# Substitutions in a nanobody against diadenosine tetraphosphate hydrolase

Target, diadenosine tetraphosphate hydrolase: MTACLPCELEEADAAAVVYRDDTWSCEIASGYDVPGWFILRLRRHAEGWSGATAEELAGFGPLSQRLVAAIQQATDAPTVYFLSFGENYPHFHFLVITRPADLPPELKGAAILAQRAEHRDLDAALAGGAEVRAALAVSPL

Starting nanobody, numbered sequentially along the chain: QVQLVESGGGLVQAEGSLRLSCLVSGDTRTILTMGWYRQAPGKQREFVARITRKGSTKYADSVRGRFTISKDNSKKTLYLQMGSLQPEDTAVYYCRLRGFRSYWGQGTQVTVSS

Folding the sequences together gives this model.
């Protein structure tokens, strides 16, 4: 049986971890390895929005706001995408994508996913994660 | 923390050639592509060419076949070889690095006389 990939991120190397508390974790998007793409996941294996508790969800908004601010401090991104499909891995998580200022118009929205093969670079993704991690360390709550 | 210094611009006659250089210093670990843009007086800055870390190239239609982008990793230098230059190629040329974060050089003037 295929394991839950969001669960497997619990064992990610420290270099890939951008943020972690008791409830939520953010890692570079392993497997994609595109700079500025992250997985924001509930650490507990809960499936979908309805599987999360009110207590777990209470921190989602503030954390997401902080994460977006850190990405925008570190880049020229005008916005950050949050994508939640949940079809391959129902473990509650988001693909968080830094949307670059000069993104071609035909790649706006979900079409940005077409860039993954051309932009795959693990070293650059890890370095970008380190910049967001550093920005989070100085960001107000 | 990344610095870009362009050189090689100048005055050249139509049909002439010029090679621009961009010396890159600092931490480039987050960079995916390196490229050139240009801005003519009174016009918006426009894409000219770019090269990826793996060496894949792309060109604007207006320069394809006349310009060649290349890089020398050992010298940390990006090049733009410009051939068959025409007066409409007159512009300030900017080096750009793009990735998780983007950087611009200060530009170098290219003037093509008829």
């Amino acid at each position: 049986m295929t394991a839950c990939l969001p669960c497997e991120l619990e064992e990610a190397d420290a270099a890939a971890v951008v943020y972690r508390d008791d409830t939520w974790s953010c890692e570079i998007a392993s497997g994609y390895d595109v700079p500025g793409w992250f997985i924001l996941r509930l650490r507990r294996h809960a499936e979908g929005w309805s599987g999360a508790t009110a207590e777990e969800l209470a921190g989602f908004g503030p954390l997401s706001q902080r994460l977006v601010a850190a990405i925008q401090q570190a880049t020229d991104a005008p916005t950050v995408y949050f994508l939640s499909f949940g079809e391959n891995y129902p473990h509650f998580h988001f693909l968080v994508i830094t949307r670059p200022a000069d993104l071609p118009p035909e790649l706006k929205g979900a079409a940005i996913l077409a860039q993954r093969a051309e932009h795959r670079d693990l070293d650059a993704a890890l370095a970008g994660g380190a910049e967001v991690r550093a920005a989070l360390a100085v960001s107000p709550l | 923390q990344v610095q870009l210094v362009e050189s090689g611009g100048g005055l050249v006659q139509a049909e002439g050639s010029l090679r621009l250089s961009c010396l890159v210093s600092g931490d480039t670990r987050t960079i995916l592509t390196m490229g050139w843009y240009r801005q003519a007086p009174g016009k918006q800055r426009e894409f000219v060419a770019r090269i990826t870390r793996k060496g894949s190239t792309k060109y604007a239609d207006s320069v394809r076949g006349r310009f060649t982008i290349s890089k020398d990793n050992s010298k940390k230098t990006l090049y733009l070889q410009m051939g068959s230059l025409q007066p409409e190629d007159t512009a300030v040329y900017y080096c750009r690095l793009r990735g998780f974060r983007s950087y611009w050089g200060q530009g170098t003037q290219v003037t093509v006389s008829s």

All structures and outcomes here were predicted by a model rather than measured, and real binding may differ.

1. The predicted effect of Thr30Val, Thr52Glu and Arg96Asn on binding was negative. In the starting nanobody, Thr30 rested against target Ala127, Arg96 formed a salt bridge with target Asp102, and Thr52 had no stable partner. The variant could not be placed reliably on the target. Losing the bridge may have mattered, but the three effects could not be separated.

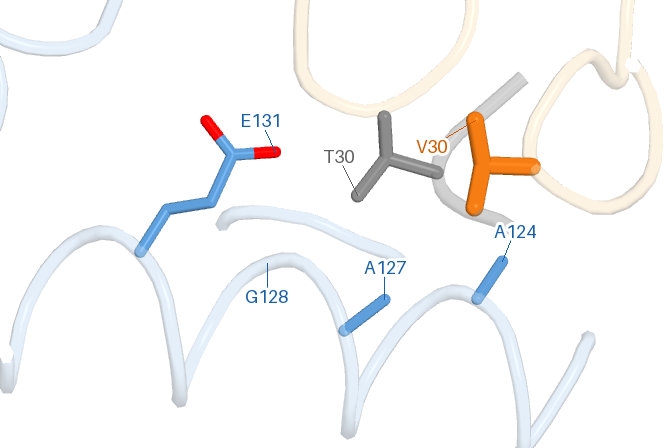
Thr30Val with target Ala124, Ala127, Gly128 and Glu131, showing the old side chain in gray, the new one in orange and target residues in blue. Only one of the repeated predictions is pictured each time, with dashes for its possible hydrogen bonds; the discussion ignores those that don't recur across predictions.

2. With Lys54Glu made in the starting design, binding was expected to be far poorer. Lys54, in CDR2, had only grazed target Arg120, and the variant had no dependable pose. That faint contact did not explain the loss, although a new negative charge may have been unwelcome near target Glu118.

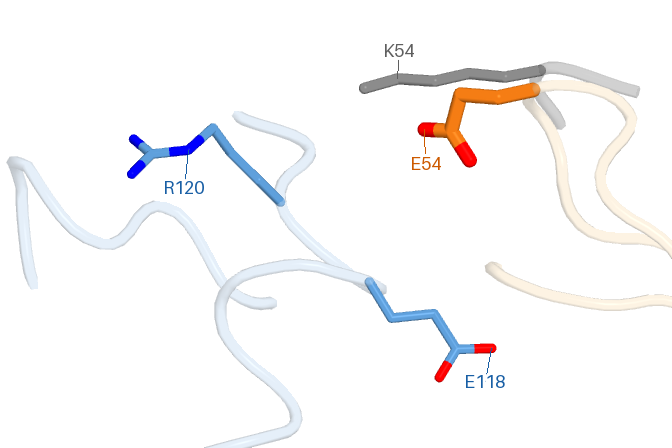
Lys54Glu with target Glu118 and Arg120.

3. The Thr30Trp, Arg53Asn and Arg96Asn variant, built from the starting design, was modelled as much the weaker binder. Its placement was uncertain. Neutral asparagines could not keep the salt bridges to target Asp121 and Asp102, and tryptophan added bulk beside target Ala127. Any of these changes could have contributed.

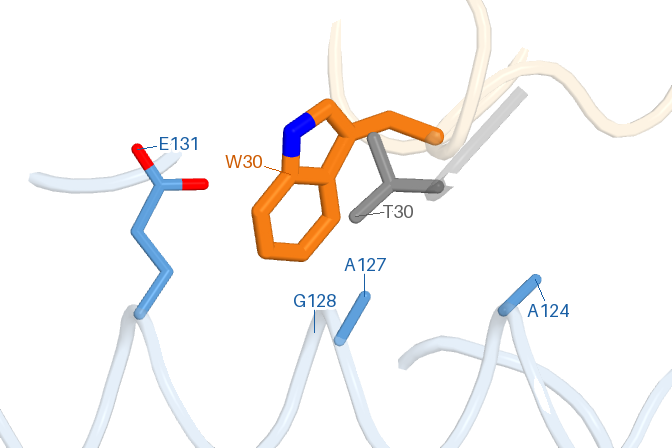
Thr30Trp with target Ala124, Ala127, Gly128 and Glu131.

4. As a variant of the starting design, Arg29Ser was predicted to be a far weaker binder. Arg29, in CDR1, had only brushed target Asp123, Ala124 and Ala127, and no clear binding mode emerged with serine. Such light contacts left the size of the loss unexplained, though attraction to the acidic surface may have played a part.

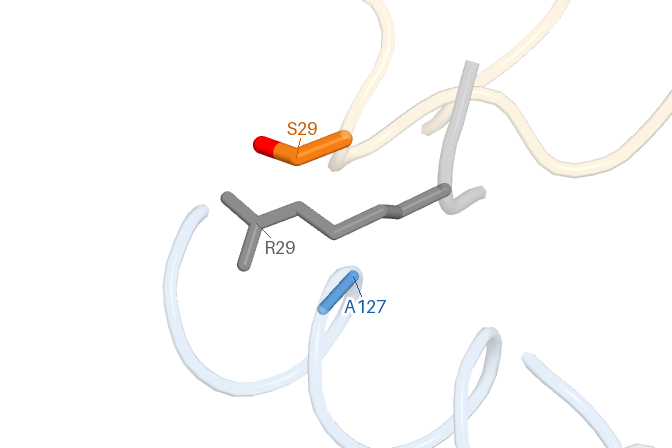
Arg29Ser with target Ala127.

5. The computed effect of Arg53Glu on binding was strongly negative. Arg53, in CDR2, had formed a salt bridge with target Asp121, and the variant found no convincing pose. Reversing the charge probably turned an attraction into a repulsion between two carboxylates.

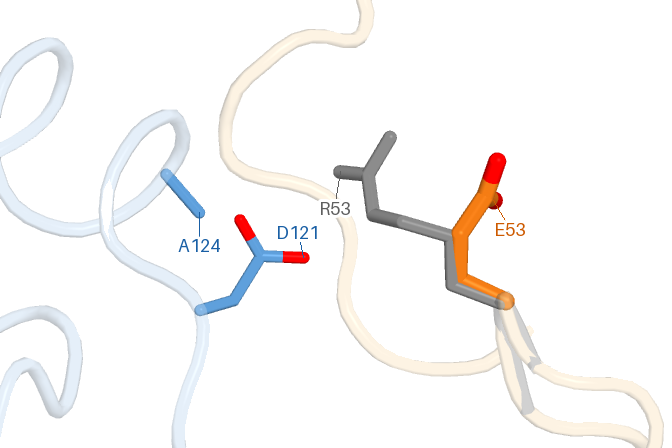
Arg53Glu laid onto the earlier design's pose, with target Asp121 and Ala124.

6. With Arg53Met, Arg101Pro and Ser102Lys made together, binding was expected to be much poorer. Binder Arg53 had paired with target Asp121, while Arg101 had paired with target Glu131 and hydrogen-bonded to the backbone of target Ala74. Binder Ser102 had no lasting contact. The new complex was uncertain, plausibly because both salt bridges were removed and proline constrained CDR3. The starting nanobody remained the best design so far.

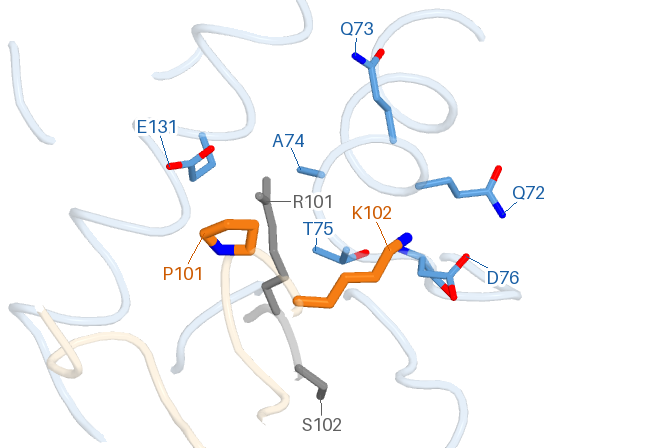
Arg101Pro and Ser102Lys with target Gln72 through Asp76 and Glu131.

7. The Thr57Ile, Arg98Asn and Phe100Leu variant, built from the starting design, was predicted to be the stronger binder. Binder position 57 had no stable contact before or after. Asn98 replaced a salt bridge to target Asp102 with a hydrogen bond. Phe100 had lain against target Pro35, Gly36, Ala74, Thr75, Gly128, Glu131 and Val132. The smaller leucine kept Pro35, Gly36 and Thr75, and its backbone hydrogen-bonded to that of target Asp76.

Elsewhere, binder Arg29 settled against target Ala127, while binder Arg101 exchanged its bridge to target Glu131 for contact with Asp76 and a hydrogen bond to the Gln73 backbone. CDR3 may have seated itself better, but no single substitution could be credited. All three were carried forward.

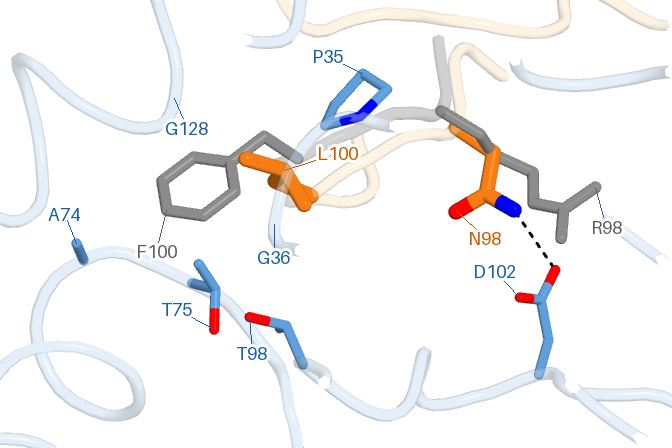
Phe100Leu and Arg98Asn with target Pro35, Gly36, Ala74, Thr75, Thr98, Asp102 and Gly128.

8. As a variant of the best design so far, Leu32Val was modelled as a far stronger binder. In CDR1, leucine had contacted target Pro35 and His119, and valine kept both while adding Asp121. Binder Leu100 gained contact with target Gly128 and Glu131, and Arg101 recovered its bridge to Glu131. In exchange, binder Arg29 lost its packing against target Ala127, and the hydrogen bonds from Asn98 to target Asp102 and from Leu100 to target Asp76 disappeared.

Valine is one carbon smaller than leucine, which may have let the neighboring loops fit the target more closely. The substitution joined the previous three in the best design so far.

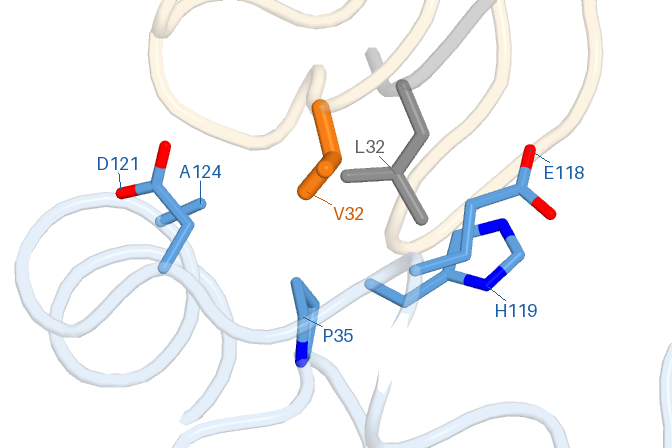
Leu32Val with target Pro35, Glu118, His119, Asp121 and Ala124.

9. The predicted effect of Ile31Tyr, Val32Ile and Asn98Arg on binding was strongly negative. Binder Ile31 had skimmed target Ala124, Val32 had nestled against target Pro35, His119 and Asp121, and Asn98 had hydrogen-bonded to that histidine. Each substitution enlarged a side chain, so crowding was a possible cause, but there was no trustworthy pose to confirm it.

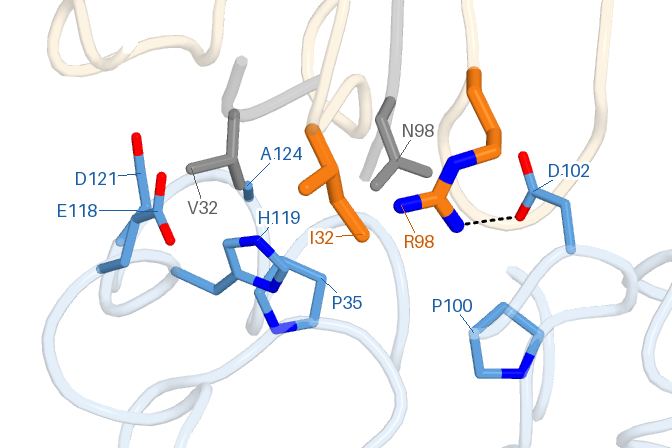
Val32Ile and Asn98Arg with target Pro35, Pro100, Asp102, Glu118, His119, Asp121 and Ala124.

10. With Thr33Arg, Asn98Tyr and Arg101His added to the best design so far, binding was expected to be poorer. Binder Thr33 had hardly reached target Glu118 and His119, whereas arginine formed a salt bridge with Glu118. Tyr98 leaned on target Pro100 and His119 without asparagine's hydrogen bond. His101 kept contact with target Thr75 but lost the bond to the Ala74 backbone, and it met Glu131 with a hydrogen bond in place of a salt bridge. The new contacts apparently did not repay what CDR3 gave up.

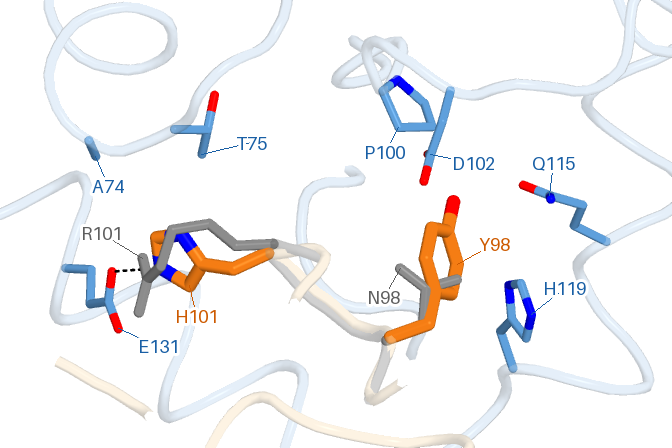
Arg101His and Asn98Tyr with target Ala74, Thr75, Pro100, Asp102, Gln115, His119 and Glu131.

11. The Thr52Tyr variant, built from the best design so far, was computed to be the weaker binder. Threonine had made only glancing contact with target Glu118. Tyrosine pressed against that glutamate, but binder Arg50 lost its salt bridge to it. The ring seemed to have displaced an interaction more valuable than the one it added.

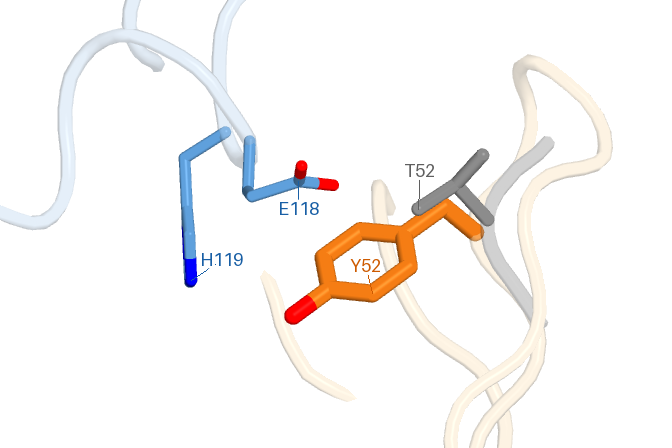
Thr52Tyr with target Glu118 and His119.

12. As a variant of the best design so far, Arg53Leu was predicted to be a much weaker binder. The salt bridge to target Asp121 dwindled to a faint touch, and binder Val32 also lost contact with that aspartate. Together with Arg53Glu, this suggested that the position needed its positive charge, since even a neutral replacement was costly.

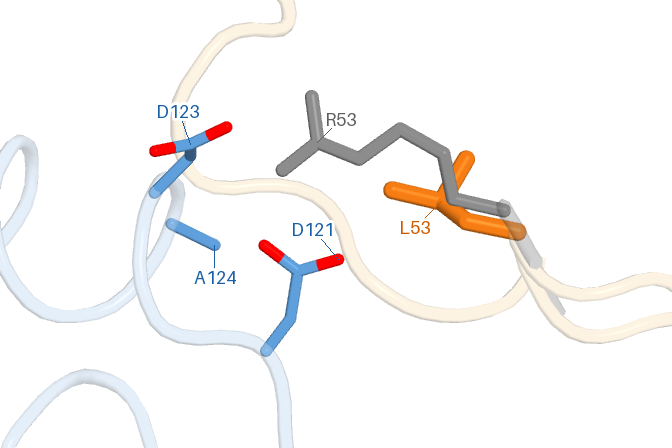
Arg53Leu with target Asp121, Asp123 and Ala124.

13. The modelled effect of Thr30Ile on binding was negative. Isoleucine preserved threonine's contact with target Ala127 and also reached Glu131, so the contacts alone did not account for the decline. A larger, wholly nonpolar side chain may have been a poor neighbor for the charged glutamate.

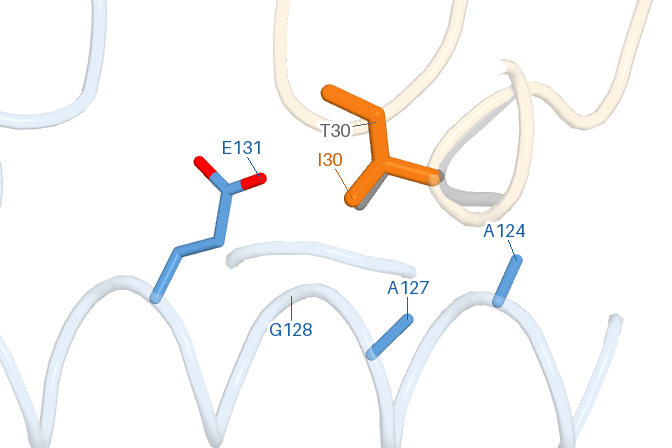
Thr30Ile with target Ala124, Ala127, Gly128 and Glu131.

14. With Thr30Arg made in the best design so far, binding was expected to be far poorer. Threonine had sat against Ala127 on a target helix, and the arginine variant could not be positioned with confidence. The long side chain may have fitted badly there, despite a charge complementary to nearby target Glu131.

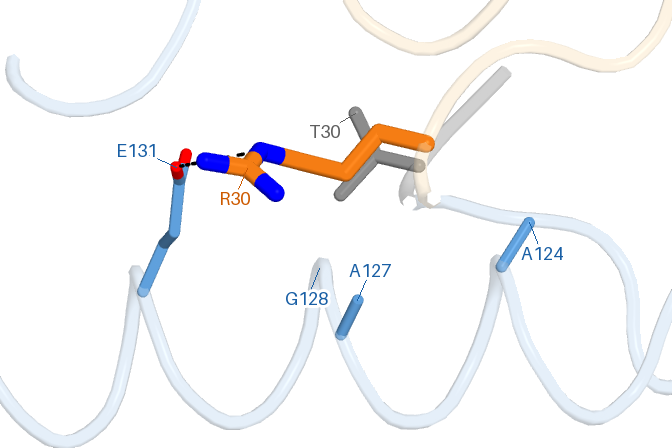
Thr30Arg with target Ala124, Ala127, Gly128 and Glu131.

15. The Val32Ile, Arg50Lys and Arg53Tyr variant, built from the best design so far, was predicted to be much the weaker binder. It had no reliable pose. The substitutions enlarged the side chain facing target Pro35 and His119, shortened the partner of target Glu118, and removed the charge paired with target Asp121. Judging from Arg53Leu, losing Arg53 might have sufficed, which left the other two effects unresolved.

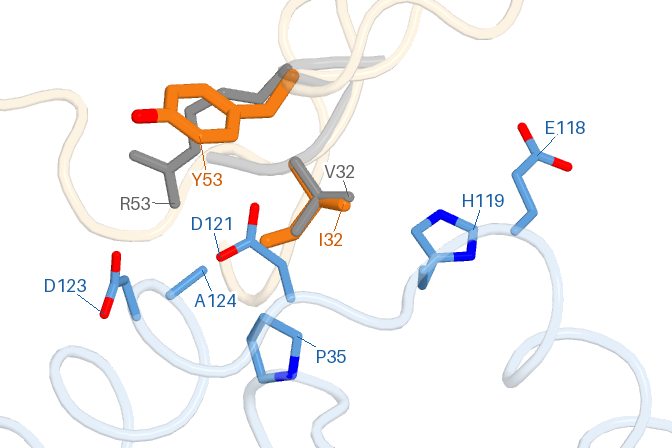
Val32Ile and Arg53Tyr laid onto the earlier design's pose, with target Pro35, Glu118, His119, Asp121, Asp123 and Ala124.

16. As a variant of the best design so far, the combination of Thr30Asp, Gly99Ser and Ser102Pro was computed to be a far weaker binder. Binder Thr30 had contacted target Ala127, Gly99 had lightly touched target Pro35, and Ser102 had hydrogen-bonded to target Asp102. The variant's placement was unclear. Aspartate may have been repelled by the acidic surface, while replacing glycine and introducing proline could have distorted CDR3.

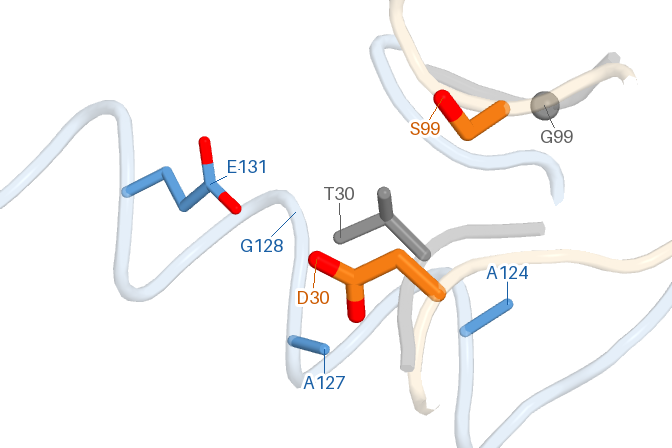
Thr30Asp and Gly99Ser laid onto the earlier design's pose, with target Ala124, Ala127, Gly128 and Glu131.

The best overall was design 8, carrying Leu32Val, Thr57Ile, Arg98Asn and Phe100Leu. Its interface was modelled with confidence, and it was predicted to bind far better than the starting nanobody.

Its sequence: QVQLVESGGGLVQAEGSLRLSCLVSGDTRTIVTMGWYRQAPGKQREFVARITRKGSIKYADSVRGRFTISKDNSKKTLYLQMGSLQPEDTAVYYCRLNGLRSYWGQGTQVTVSS

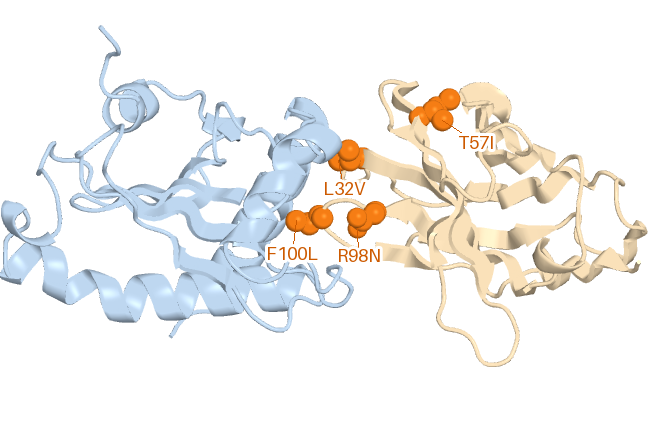
The whole final complex, with the target in pale blue, the binder in pale orange and side chains that differ from the start as orange spheres.

Against this target, the predictions favored a binder that met acidic residues with arginines: Arg50 with target Glu118, Arg53 with Asp121, Arg96 with Asp102, and Arg101 with Glu131. The evidence was clearest for Arg53. They also favored compact side chains in CDR1, with Thr30 against target Ala127 and Val32 against target Pro35, His119 and Asp121. In CDR3, hydrophobic Leu100 lay against target Pro35, Thr75, Gly128 and Glu131, while polar Asn98 and Ser102 hydrogen-bonded to target His119 and Asp102, although none of these three was tested alone.

The predictions argued against larger side chains at binder position 30, a bulky ring at position 52, and replacing Arg53. They also favored keeping binder Arg29 and Lys54 despite their faint contacts. Added contact was of no evident benefit when it only crowded a small residue's place or displaced the bridge to target Glu118.